Student: The target is a Peptidase S24/S26A/S26B/S26C domain-containing protein from unclassified Candidatus Rokubacteria: MIDLLRDVLAREGACWVREASPSMAPLVRPGDELCLTPVPPARLRAGALVGYRRADRLVVHRVLARRRAFVVTKGDALGDPDSPVAWEDVVGRVVALRTPAGRRVDLAAFPWPLLDRALAVLAVVGARFEPGGPAWKALRAPFHLVARLARGAR

The starting nanobody, numbered sequentially along its chain, is: QVQLQESGGGLVQAGGSLRLSCAKSGRTFSIITVGWFRQAPGKEREFVAAISWSGGSTNYADSVKGRFTILRDKGMNTAYLQMNSLEPEDTAVYYCAADSVFNFYEEDWQFWGQGTQVTVSS

Here is the predicted structure of the unmutated complex.
Amino acid sequence: MIDLLRDVLAREGACWVREASPSMAPLVRPGDELCLTPVPPARLRAGALVGYRRADRLVVHRVLARRRAFVVTKGDALGDPDSPVAWEDVVGRVVALRTPAGRRVDLAAFPWPLLDRALAVLAVVGARFEPGGPAWKALRAPFHLVARLARGAR
Amino acid sequence: QVQLQESGGGLVQAGGSLRLSCAKSGRTFSIITVGWFRQAPGKEREFVAAISWSGGSTNYADSVKGRFTILRDKGMNTAYLQMNSLEPEDTAVYYCAADSVFNFYEEDWQFWGQGTQVTVSS
């Protein structure tokens, strides 16, 4: 299935993919569709949403950091960063989401480059605190606020 | 709106071959993937094969690799499943499916055909 997706992306330049995982909640939820585009490694910035292959499936998570040989990613709803993602496993970046109700969010447009970076910083800082504690909860509040504003309180 | 019509099912002896067809009609310009699924009695529906409509890249379930071939004819707006070396365990209702978004989850494809019965006898 990943080779099919890579073929569609190479030919069409973009592809909408159905999301079933809650791992990027609250911003991205099960039933959303995500628009992927190819991305060269030099243009994949911290905070961006990236699609990468794992076991012939697509994982869509937030970039926390770039390294020479790999990228560090994490699901917004998860406690821990992912195992390192080799650059050859990167499929594309997410430039838009579309809810089942038909709301479209352009994740490439201002102010998303700034919001993405802020959320990535909060994810890195938040990983140092115990889940469920007051500091951890405070660091989660911006994720819920951003999702509410982007999705229209749904 | 997209409609899918399967044909070519039937009874065949083990070791035999069948070719299934899936004609799509309606607003098909947005379709990016076409696939075949099957459901044996008492089992869950399972993935068989998929093809990217524009590029023609294919994917197969491990159980059918080397025996089945998915094809498409863009001019006829039709996908095919060439099934060779058929075995009794290939007996199932075969469904054509299509989607305008990329979908990794078998049950969530957007458009489905009615199904065609394939029966492989010993």

Tutor: Nothing here comes from an assay: the structures and all effects on binding are a model's predictions.

Student: What does S52L/F102I do to the nanobody?

Tutor: It is predicted to bind better and becomes the current lead. In CDR2, Leu52 gives up serine's hydrogen bond to target Asp7 but lies against Leu4, Asp7 and Val8, a largely greasy helix face that plausibly suits leucine. In CDR3, Ile102 keeps target Leu5 and a backbone hydrogen bond to Trp16 and adds Cys15, while losing Met1, Leu4, Val17 and the bond to Arg18. Neither mutation can be credited alone.

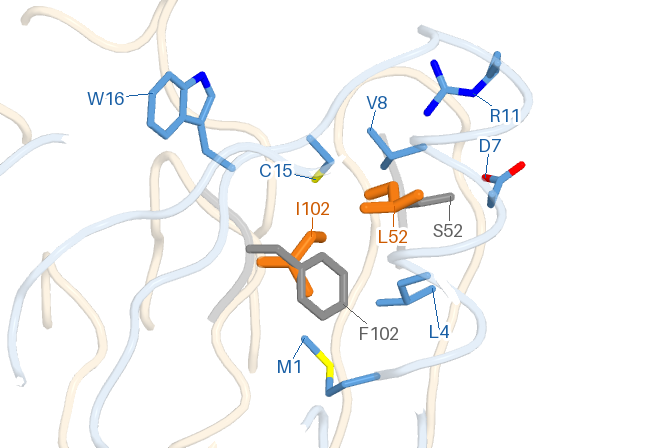
S52L and F102I near target Leu4, Asp7, Val8, Cys15 and Trp16, with old side chains gray, new ones orange and target residues blue. Each close-up shows one of several predicted models, with close polar atoms joined by dashes; the description keeps to bonds found in a majority of the models.

Student: And G55S/D108E on that lead?

Tutor: A large predicted loss, so the lead stands. Binder Gly55 grazed target Arg11, and Asp108 hydrogen-bonded to Arg18 through a backbone atom. The model cannot place this design reliably, leaving no new contacts to explain the result.

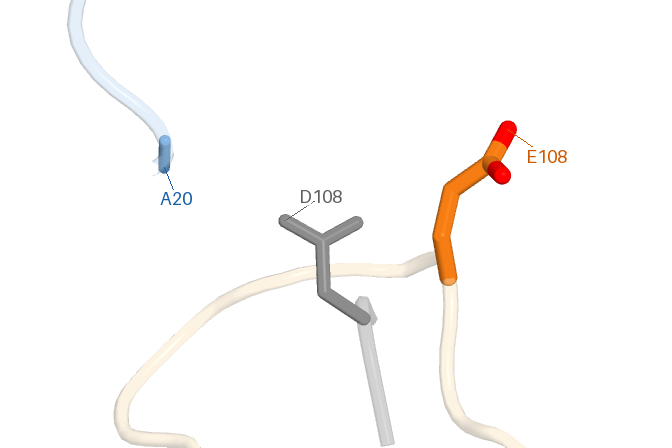
D108E, with target Ala20.

Student: What about S54R/D108E?

Tutor: It is far less likely to bind, by the model, and is dropped. Binder Ser54 only brushed target Arg11, so an arginine there might meet charge repulsion. That is conjecture, since Asp108 changes too and no dependable complex emerges.

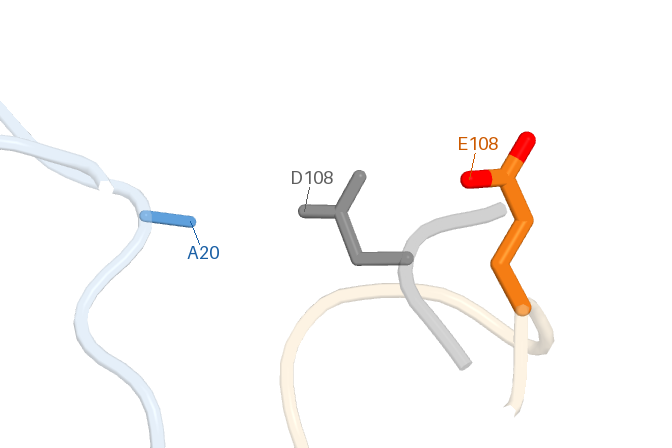
D108E from the S54R/D108E design, with target Ala20.

Student: How does Y105R/E106P fare?

Tutor: It is a predicted gain, and both mutations carry forward. In CDR3, Tyr105 touched target Ala20, while Arg105 reaches both Ala20 and Arg18. Position 106 makes no lasting contact before or after, though proline may stiffen the loop. Binder Ile102 also gains a backbone bond to Arg18, Asn103 meets Arg18, and Phe104 trades Arg57 for Val17. Together the mutations seem to seat the loop better along the target's strand.

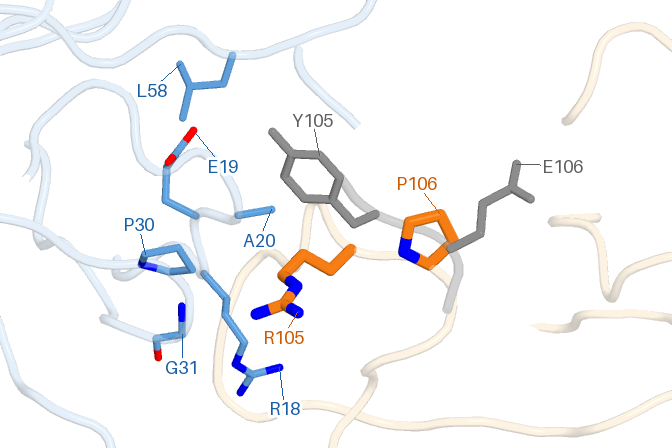
Y105R and E106P near target Arg18, Glu19 and Ala20.

Student: What happens with F104M?

Tutor: The design is predicted to bind much worse, so Phe104 stays. Its ring sits among target Met1, Ile2, Leu5, Val17 and Leu58. Methionine keeps these except Val17, which binder Ile102 picks up. A thin, flexible chain probably fills this hydrophobic pocket less well than a broad ring.

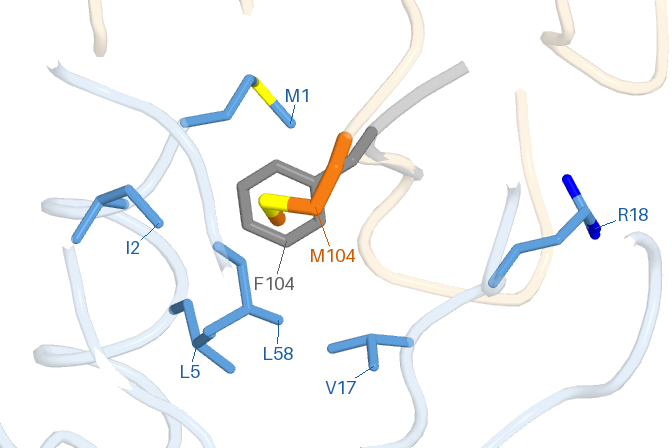
F104M among target Met1, Ile2, Leu5, Val17 and Leu58.

Student: And I102R/D108N?

Tutor: The pair is predicted to be very harmful and is discarded. Binder Ile102 rested against target Leu5 and Cys15, where a charged arginine would likely be hard to bury. Asn108 also removes a negative charge near target Arg18. With the binder's placement uncertain, either could be responsible.

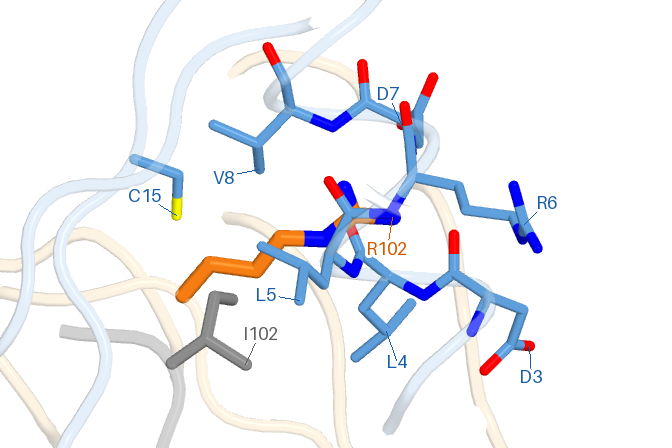
I102R laid onto the earlier design's pose, near target Leu4, Leu5, Val8 and Cys15.

Student: What does S57D/F104L give?

Tutor: A large predicted loss, with no trustworthy arrangement of the complex, so the lead holds. Binder Ser57 hydrogen-bonded to target Asp7, which an aspartate could repel, and leucine removes the ring from the pocket at 104. Both explanations are plausible, but this design cannot separate them.

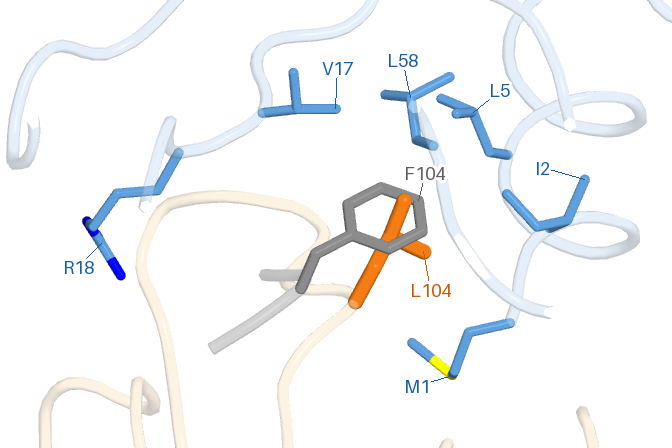
F104L near target Met1, Ile2, Leu5, Val17 and Leu58.

Student: How about N103P/F104M?

Tutor: This design is predicted to bind far worse and is set aside. Binder Asn103 lay against target Arg18, whereas proline just skims Met1, and Met104 lacks the ring's contacts with Ile2 and Val17. CDR2 changes too: Leu52 loses Leu4 and Asp7, and Ser57 switches from Asp7 to Arg11. A new hydrogen bond from binder Ser100 to Arg18 apparently cannot compensate.

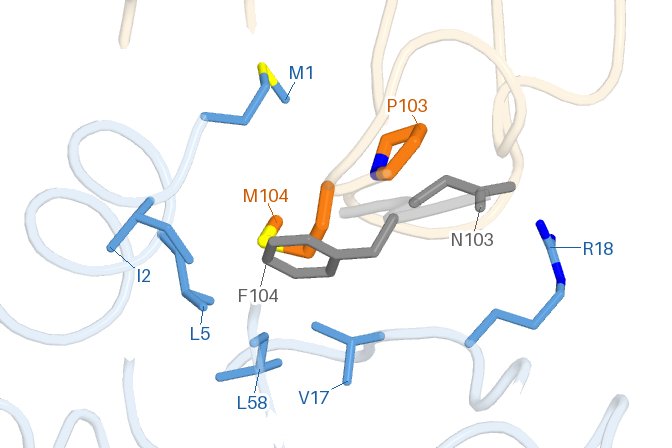
N103P and F104M near target Met1, Ile2, Val17 and Arg18.

Student: What about T33I, in CDR1?

Tutor: The model makes it more likely to bind, and it becomes the current lead. Threonine had no consistent target contact, while isoleucine reaches target Met1. The gain belongs to this mutation alone and probably comes from extra hydrophobic contact.

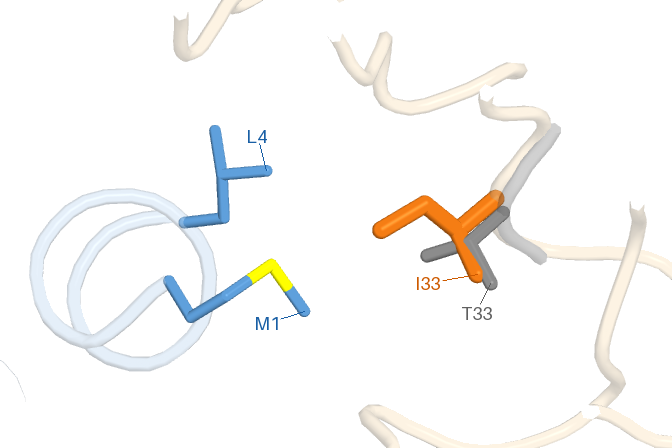
T33I beside target Met1 and Leu4.

Student: And F104M with Ile33 in place?

Tutor: It is predicted to be very harmful here too, and the lead is unchanged. Met104 touches target Met1, Ile2, Leu5 and Leu58 but again misses Val17. Ile33 does not appear to make up for the ring.

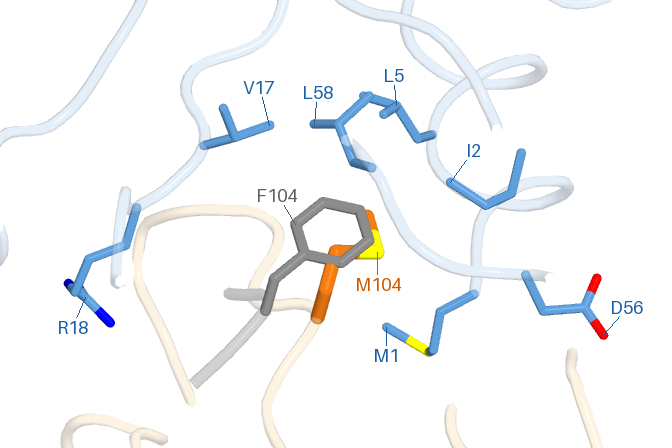
F104M in the Ile33 design, among target Met1, Ile2, Leu5, Val17 and Leu58.

Student: What does N103P/F104M do on this lead?

Tutor: It is predicted to bind worse and is not kept. Pro103 trades target Arg18 for Met1, and Met104 holds only Val17 and Leu58. Binder Ile102 loses its backbone bond to Arg18. Binder Glu107 gains a salt bridge to target Arg57, but binder Arg105 comes close to that same positive charge. Since Val17 is retained this time, methionine's shortcoming looks like overall fit rather than one particular contact.

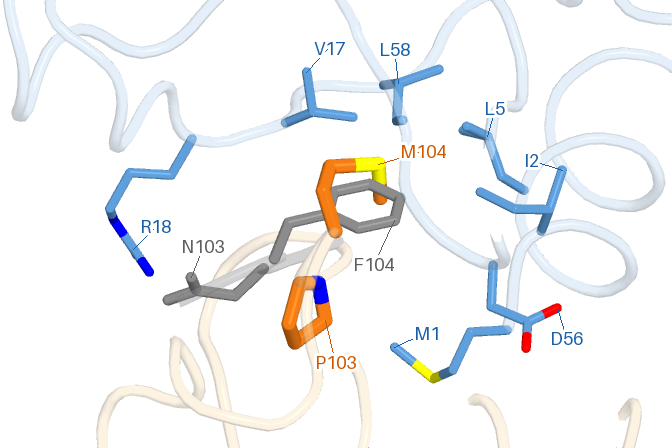
N103P and F104M in the Ile33 design, near target Met1, Val17, Arg18 and Leu58.

Student: And D108E alone?

Tutor: It is predicted to be harmless but no improvement, so Asp108 stays. Glutamate preserves both the charge and the backbone hydrogen bond with target Arg18. The earlier losses involving D108E may therefore reflect its partner mutations, the combinations or the older lead.

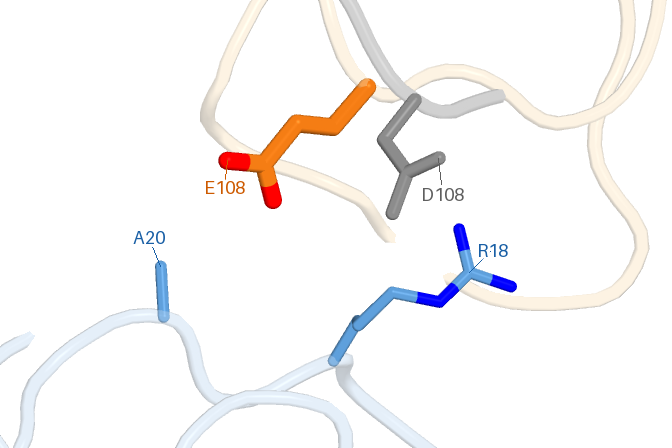
D108E near target Arg18 and Ala20.

Student: What comes of S54T/D99T?

Tutor: A large predicted loss, and neither is retained. Binder Ser54 hardly met target Arg11, and Thr54 gains a hydrogen bond to Glu12. Thr99, however, loses aspartate's salt bridge to target Arg18. Binder Ile33, Arg105 and Asp108 also let go of Met1, Ala20 and Arg18, respectively. The lost bridge is the likelier cause, though the mutations come together.

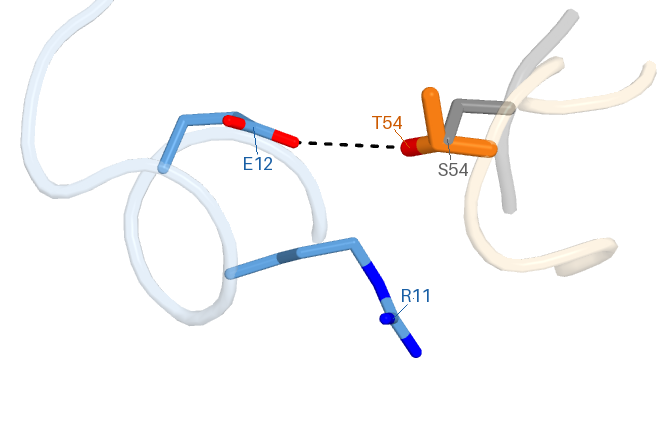
S54T near target Arg11 and Glu12.

Student: And I33E?

Tutor: Binding is predicted to be much worse, so Ile33 remains. Isoleucine leaned on target Met1, and with glutamate the model finds no convincing way to dock the binder. A charge probably suits this greasy spot poorly, consistent with the gain from T33I.

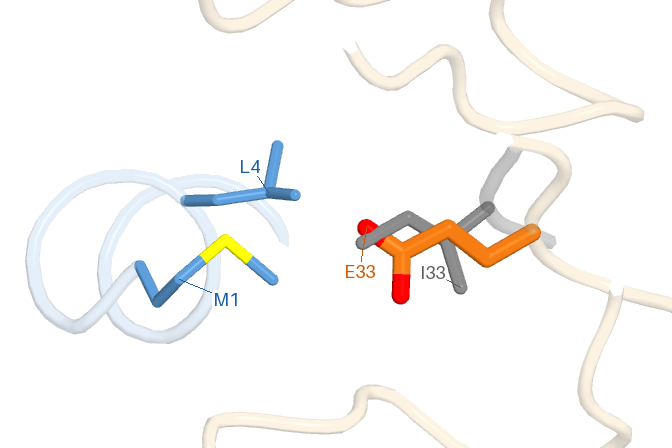
I33E beside target Met1 and Leu4.

Student: How does F29D/G55S do?

Tutor: Predicted binding is about the same, so the lead stays. Binder position 29 has no stable target contact with either side chain. Where Gly55 grazed target Arg11, Ser55 rests against it and hydrogen-bonds to Asp7. Added contacts need not bring a net gain, and serine at 55 is evidently tolerable in this setting.

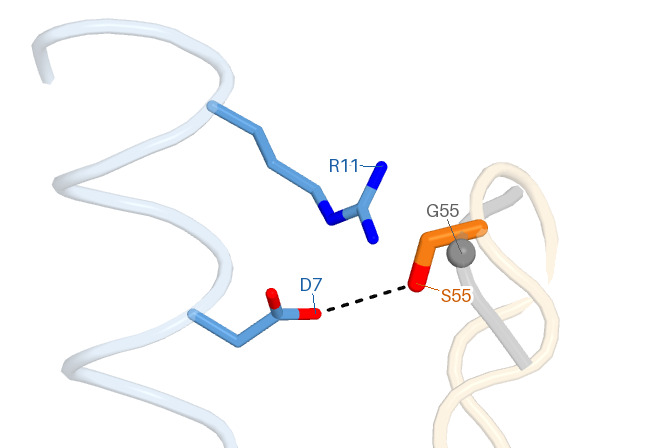
G55S near target Asp7 and Arg11.

Student: Which design is best overall?

Tutor: The one carrying T33I/S52L/F102I/Y105R/E106P, which is predicted to bind far better than the start: QVQLQESGGGLVQAGGSLRLSCAKSGRTFSIIIVGWFRQAPGKEREFVAAILWSGGSTNYADSVKGRFTILRDKGMNTAYLQMNSLEPEDTAVYYCAADSVINFRPEDWQFWGQGTQVTVSS

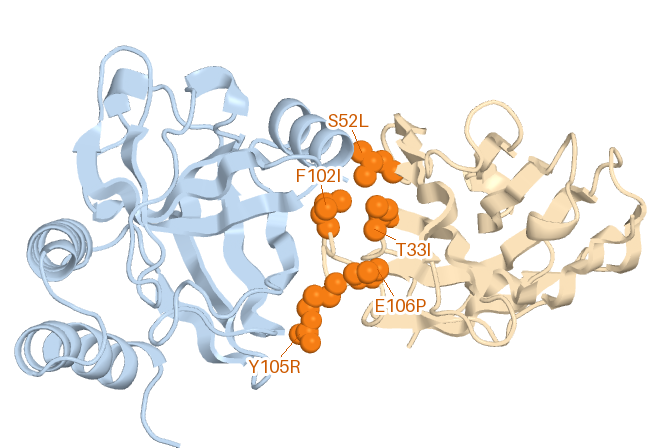
The final complex, with the target pale blue, the binder pale orange and side chains that differ from the start as orange spheres.

Student: So what does this target want from a binder?

Tutor: The predictions favor hydrophobic side chains against its N-terminal helix and neighboring strand. That means the binder's Phe104 ring in the pocket of Met1, Ile2, Leu5, Val17 and Leu58, and Ile33 against Met1. Leu52 and Ile102, which arrived together, cover Leu4 and Val8, and Leu5 and Cys15, respectively.

Around these, they favor CDR3 running along the target's strand, with backbone bonds from binder 102 to Trp16 and Arg18, Asp99 pairing with Arg18, and Arg105 lying over Arg18 to Ala20, accompanied by Pro106. Binder Ser57 supplies a hydrogen bond to target Asp7, and either acidic residue serves at 108.

The clearest things to avoid are methionine at 104 and glutamate at 33. Arginine at 54 or 102, aspartate at 57, leucine at 104 and removing the charge at 99 also look risky, though that evidence comes only from paired mutations.